Scientist: The target is an antibiotic biosynthesis monooxygenase family protein from Pseudomonadota: MDETSPVERQLAAEAAPAVLINLLTLDGADKARFPEAWTGDARFMRRQPGIIPTQLHRAIGESPTCLNHALWESTGTFRAAFTHPEFTARLSAYPSTAVASLHLFQQVAANGICAG

The starting nanobody, numbered sequentially: QVQLQESGGGLVQAGGSLRLSCAASGGISSLKYMAWFRQAPGKAREFAAGIRIANDRTDYEDSVKGRFTISRDNAKNTMYLQMNSLKPEDTAVYYCAAAHMAYSRGYISALLFAYWGKGTQVTVSS

Structure prediction before any mutation:
Amino acid sequence: MDETSPVERQLAAEAAPAVLINLLTLDGADKARFPEAWTGDARFMRRQPGIIPTQLHRAIGESPTCLNHALWESTGTFRAAFTHPEFTARLSAYPSTAVASLHLFQQVAANGICAG
Amino acid sequence: QVQLQESGGGLVQAGGSLRLSCAASGGISSLKYMAWFRQAPGKAREFAAGIRIANDRTDYEDSVKGRFTISRDNAKNTMYLQMNSLKPEDTAVYYCAAAHMAYSRGYISALLFAYWGKGTQVTVSS
């Protein structure tokens, strides 16, 4: 049975463009501190080759969930930025209860519905 | 700055047990997740077990669940892997790893870990 995680295989794959979805859950006590940590992270990422826009979303209501959405020119540009030592050091600023579930996607076109 | 040192590997017969330790030192207050990865000869390094520092919630790869137990001693900054009912396919170099972010089990990659030990060999003979 293949025990390699989907993210591991996605990070090795070639695809362009790539959509990052990163769903983060937190304990409620930590949710107020999340935007500050993310902002520092996002500033670093905006300087990296291959990023297009990034957007942080907050769950509606009391759910302690945030969503980061970003476009990258390719899986390769995302991988280079995501494994950069400065990025990995910045992860320490996130609240201790934050748990990330990140995944890479490709946009698909559906005629008359979305351009892809 | 963070340093991880594994110990406890060795040779054991199938059905036996070993306990691995990973001592963490340096700037460890920012660590959020610690894990054991293993690498069998000719294979990729694969997640085996992990533990969230904030609440000690654990994650296990399916092939080790029920046989391996990860735990921590907060006072000693040490993570443990108790390995019971060992099989020849558990033969691998076992690496301690640590990250500044916790990840849900389906979203773990070795590339997400900032710090690594040098590894300790576990050999299970039939």

Colleague: All structures and outcomes here are computed predictions, untested by experiment.

Scientist: In the binder's CDR3, L112 touches the target's F82. Does L112F bind more tightly or more loosely?

Colleague: More tightly, by prediction, so it becomes the baseline. The ring reaches target V7, L11 and L102 as well as F82, probably covering that hydrophobic patch more fully.

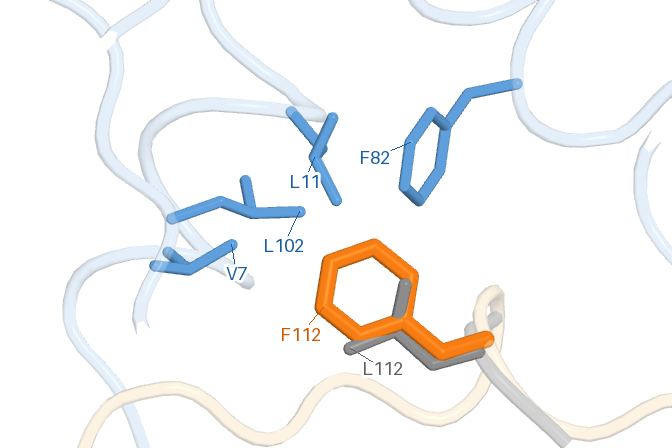
L112F near V7, L11, F82 and L102, with the old side chain gray, the new orange and target residues blue. Only one of the repeated predictions is pictured each time, with dashes for its possible hydrogen bonds; only those that persist from model to model count as bonds in the text.

Scientist: CDR3's M101 lies against target L91, Y94, A98 and A100, and L111 against L11, R79 and T83. Would M101W/L111Q compromise the hold?

Colleague: Severely, the prediction says, and no reliable pose emerges. Tryptophan may be too bulky, or glutamine too polar; either could be responsible.

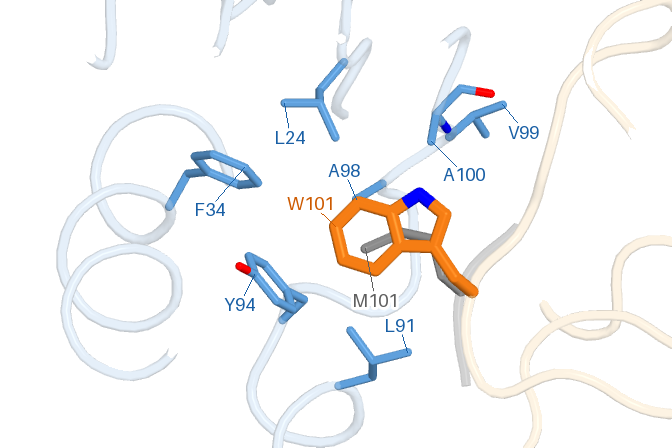
M101W near target L91, Y94, A98 and A100.

Scientist: CDR1's S30 only grazes target S92. Which way does S30G move binding?

Colleague: Neither way, as modelled. Glycine also grazes S92, suggesting the hydroxyl contributes little. The baseline stays.

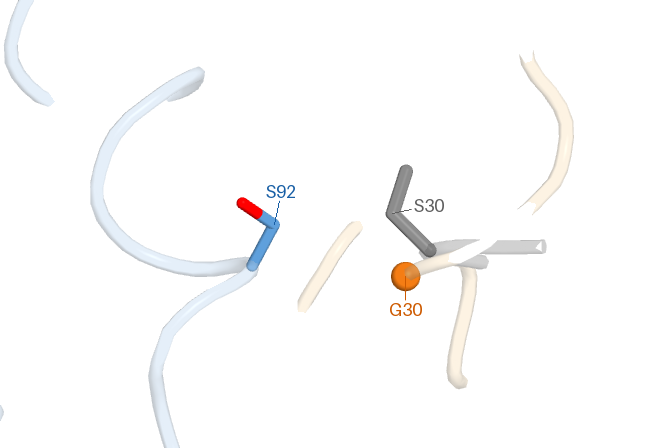
S30G beside target S92.

Scientist: CDR3's S104 hydrogen-bonds to target S101 and, backbone to backbone, A100; A114 brushes target T88. S104A/A114G: keep, cut or indifferent?

Colleague: Indifferent; predicted binding is flat, so we leave it. The S101 bond and the touch on T88 go, both apparently dispensable, while the backbone bond survives.

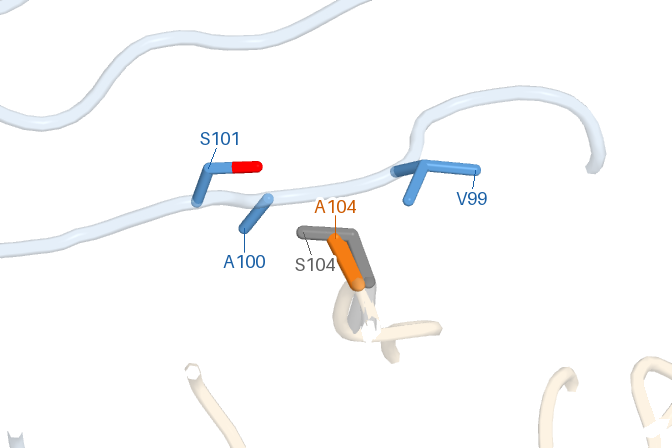
S104A near target V99, A100 and S101.

Scientist: Our F112 meets target V7, L11, F82 and L102. Is F112Y tighter or looser?

Colleague: Looser, by prediction. Tyrosine keeps only V7 and F82, and our I108 and A110 lose backbone bonds to target S5 and E8. The hydroxyl probably suits this greasy patch poorly and shifts the loop.

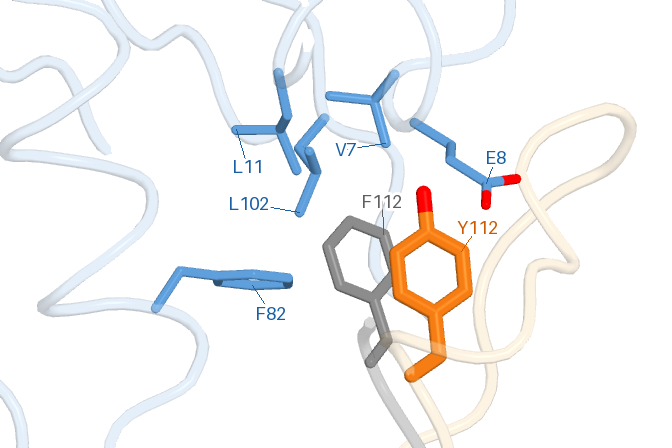
F112Y near target V7, L11, F82 and L102.

Scientist: Our S104 bonds to target A100 and S101, while G106 skims S5, P6 and V7. Would S104P/G106Y weaken the hold?

Colleague: Unlikely; the modelled hold tightens, giving a new baseline. Proline trades those bonds for contact with target V99 and S101, while tyrosine still only skims. Proline may stiffen the loop, but neither mutation can be credited alone.

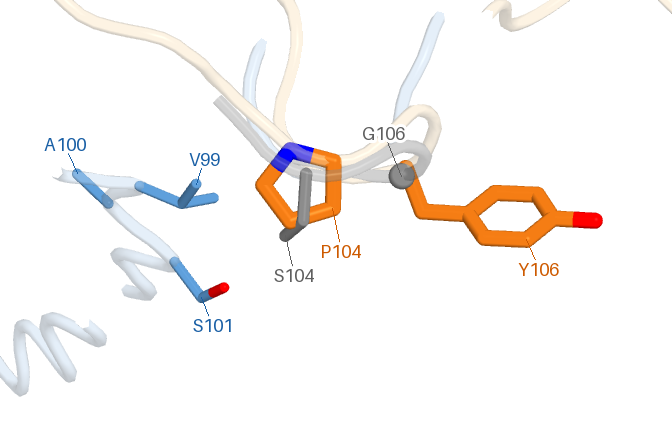
S104P/G106Y, with target V99, A100 and S101.

Scientist: CDR3's Y107 rests on target V7, S101 and L102. Which direction for Y107V?

Colleague: Upward: predicted binding improves, and we carry it forward. Valine keeps those contacts, and our Y106 now lies against target V7 and hydrogen-bonds to the backbones of V7 and L102. The smaller residue probably lets its neighbor settle in, although our S109 and A110 lose bonds to target E8.

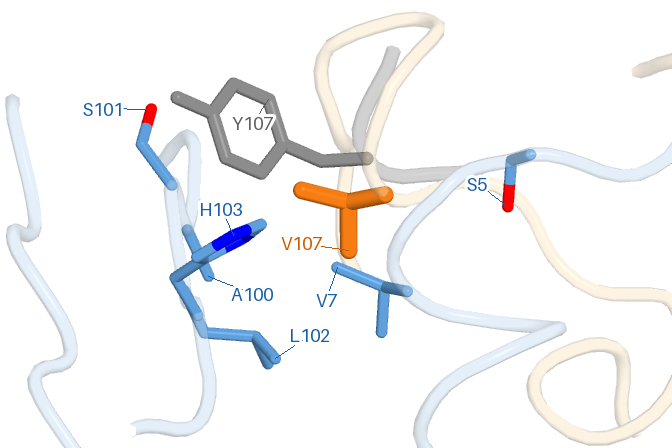
Y107V near target V7, S101 and L102.

Scientist: CDR3's H100 contacts target L91 and S92. Your call on H100T?

Colleague: Cut; predicted binding falls sharply. Threonine bonds to the backbone of target T88 and keeps L91, but loses S92, and our S30, A54 and M101 lose contacts too. Its short, branched shape may fit this helix poorly.

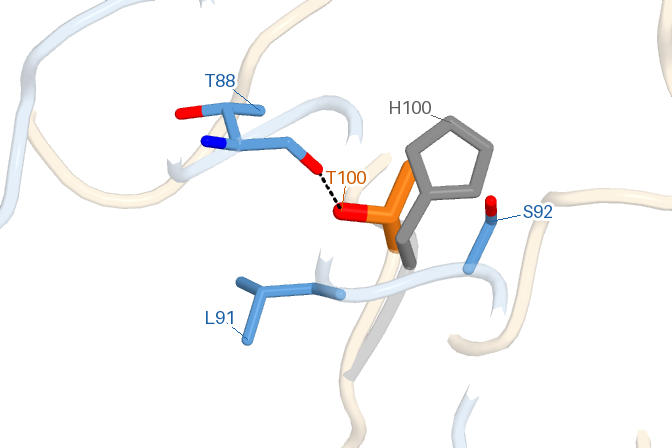
H100T near target T88, L91 and S92.

Scientist: Our V107 sits against target V7, S101 and L102. Does V107P tighten or loosen binding?

Colleague: It loosens it greatly in the prediction, with no trustworthy pose. Proline restricts the backbone and removes its NH, which may distort this stretch of CDR3.

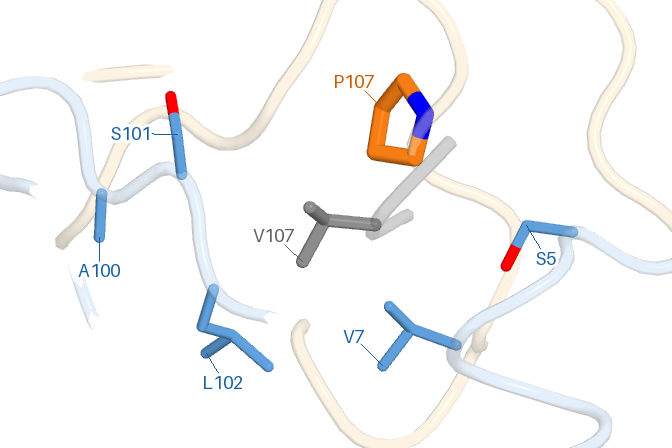
V107P overlaid on the baseline's pose, near target V7, S101 and L102.

Scientist: Our S30 now rests against target S92. Would S30G compromise this baseline?

Colleague: Unlikely; the predicted hold stays about the same. Glycine just brushes S92, and our F112 loses target F82, apparently at little cost. We keep serine.

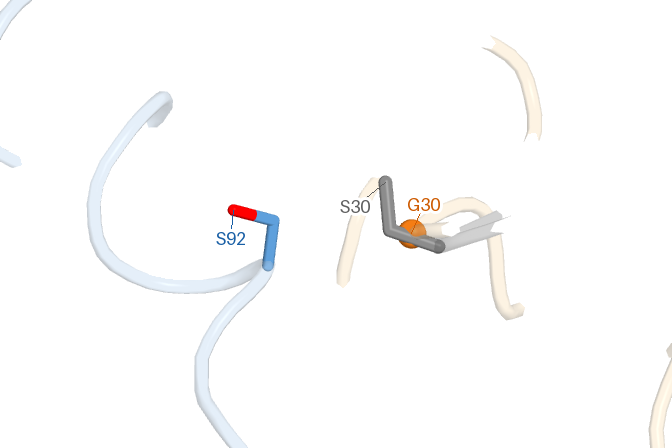
S30G beside target S92.

Scientist: Besides S30 at target S92, take CDR3's A99, which has no consistent target contact. Which way does S30G/A99P go?

Colleague: Steeply downward, as computed, and the pose is uncertain. Since S30G alone is neutral, A99P is the likely cause, perhaps by bending the base of CDR3.

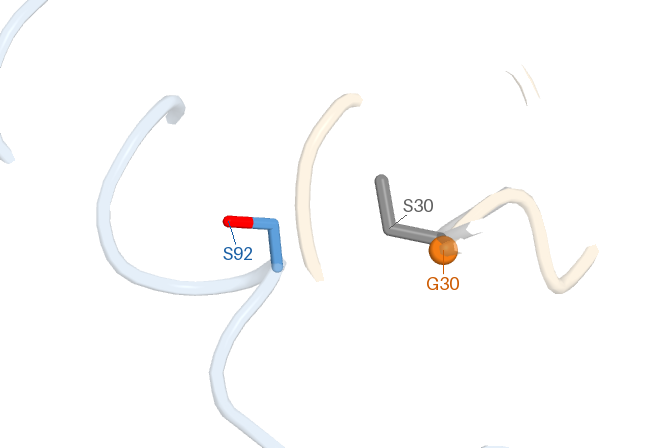
S30G overlaid on the baseline's pose, beside target S92.

Scientist: Back to our V107, against target V7, S101 and L102. Keep or cut V107F?

Colleague: Cut; predicted binding worsens. The ring exchanges target V7 for H103, and our Y106 loses its V7 contact and its bonds to V7 and L102. That mirrors tyrosine, suggesting an aromatic ring here displaces its neighbor.

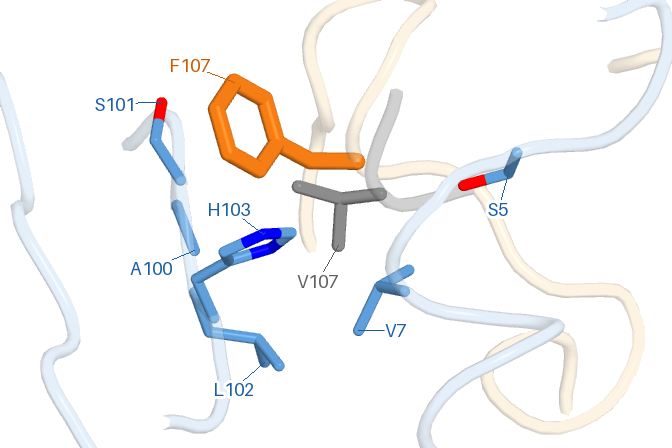
V107F near target V7, S101, L102 and H103.

Scientist: Our A102 touches target V99 and pairs backbones with A100. Y106 contacts target P6, V7 and H103 and bonds to S5, V7 and L102. Is A102F/Y106D tighter or looser?

Colleague: Far looser, by prediction. F102 retains alanine's contacts, but D106 keeps only P6 and the V7 backbone bond. Replacing the ring with a charge is a plausible cause, though phenylalanine's bulk could also matter.

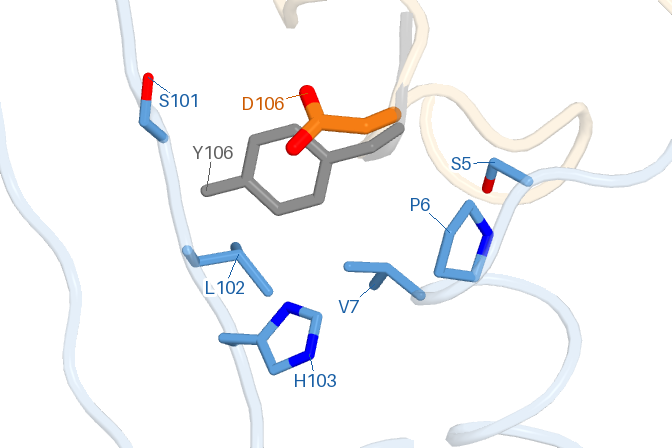
Y106D near target P6, V7, L102 and H103.

Scientist: Our H100 lies against target L91 and S92. Would H100N hurt the hold?

Colleague: Probably not; modelled binding is about level, and histidine stays. Asparagine bonds to target T88's backbone, as threonine does, but retains both L91 and S92. Its flat amide may mimic histidine's ring better.

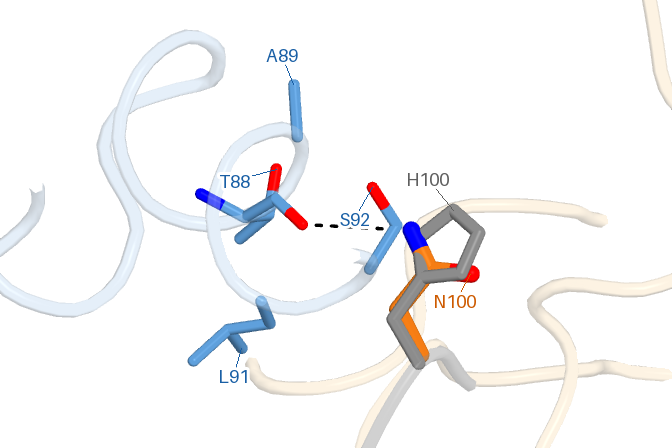
H100N near target T88, L91 and S92.

Scientist: Our F112 currently touches target V7, L11 and F82. Which direction for the reversion F112L?

Colleague: No real change is predicted, so F112 stays. Leucine touches only F82, so contacts don't explain the tie. Perhaps the remodelled loop depends less on this ring.

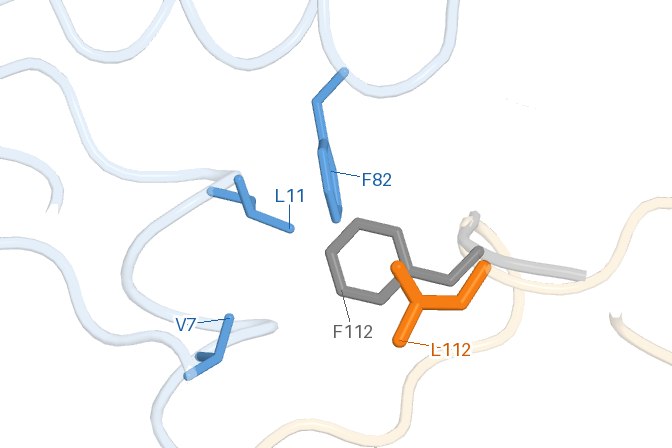
F112L near target V7, L11 and F82.

Scientist: CDR2's A54 touches target T97, and our Y106 spans S5 to V7, L102 and H103. Your call on A54G/Y106S?

Colleague: Cut; predicted binding drops steeply. Glycine has no lasting contact, and serine merely skims target S5, P6 and V7. Both poor mutants at 106 implicate the loss of tyrosine, but neither isolates it.

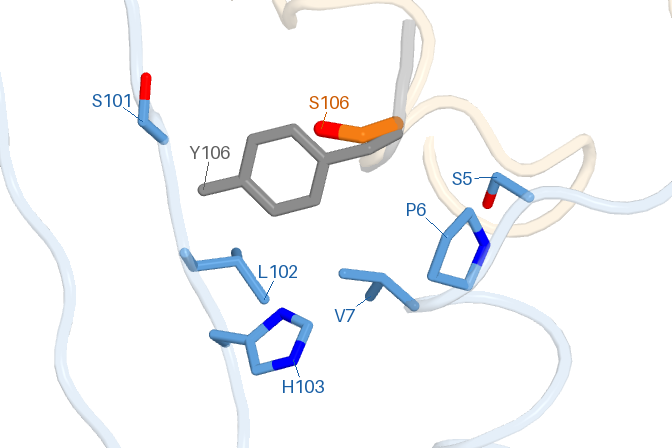
Y106S near target P6, V7, L102 and H103.

Scientist: With our A54 against target T97, is A54P tighter or looser?

Colleague: Looser, as modelled. Proline leaves T97 and only brushes target S96, while our K32 loses its L91 bond and side-chain contact with Y94, and F112 loses F82. A constrained CDR2 may shift how the binder sits.

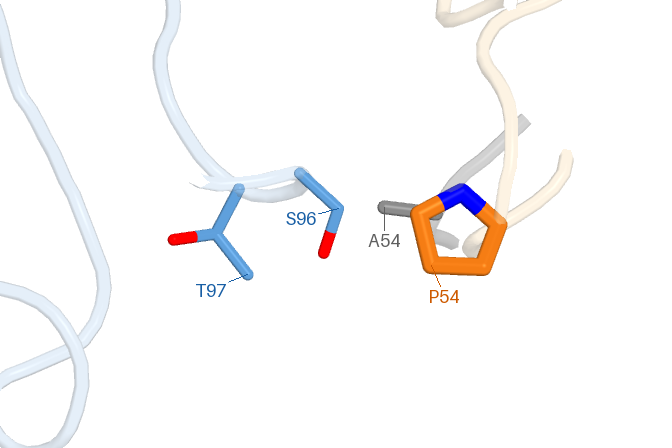
A54P near target S96 and T97.

Scientist: Which design comes out best overall?

Colleague: S104P/G106Y/Y107V/L112F, predicted to bind far better than the start, with a confidently modelled interface: QVQLQESGGGLVQAGGSLRLSCAASGGISSLKYMAWFRQAPGKAREFAAGIRIANDRTDYEDSVKGRFTISRDNAKNTMYLQMNSLKPEDTAVYYCAAAHMAYPRYVISALFFAYWGKGTQVTVSS

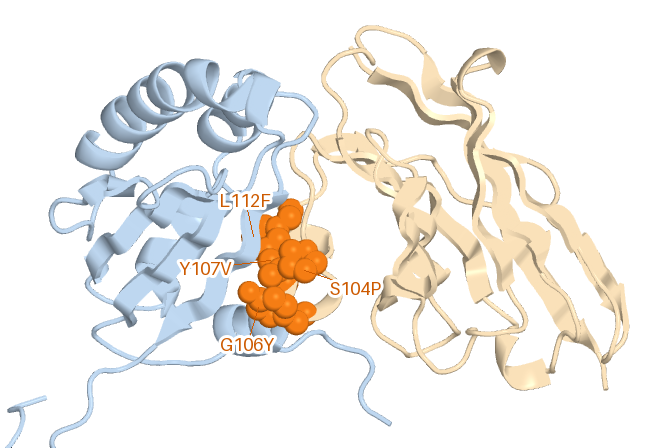
The final complex, with the target pale blue, the binder pale orange and changed side chains as orange spheres.

Scientist: What does this target want from a binder?

Colleague: The predictions favor a CDR3 that fits closely along the target's V99–H103 strand and S5–E8 segment. On the binder, that means compact, hydrophobic V107 beside Y106, which supplies packing and hydrogen bonds, with P104 accommodated nearby. Position 112 suits phenylalanine, or leucine in the final loop, against target F82. Position 100 suits histidine or asparagine against target L91 and S92. M101's hydrophobic contacts and A102's backbone pairing look worth preserving, though neither is tested alone, while position 30 tolerates serine or glycine.

The predictions disfavor aromatics at 107, tyrosine at 112, threonine at 100, and proline at 54, 107 and probably 99. Small polar or charged residues at 106 are also suspect.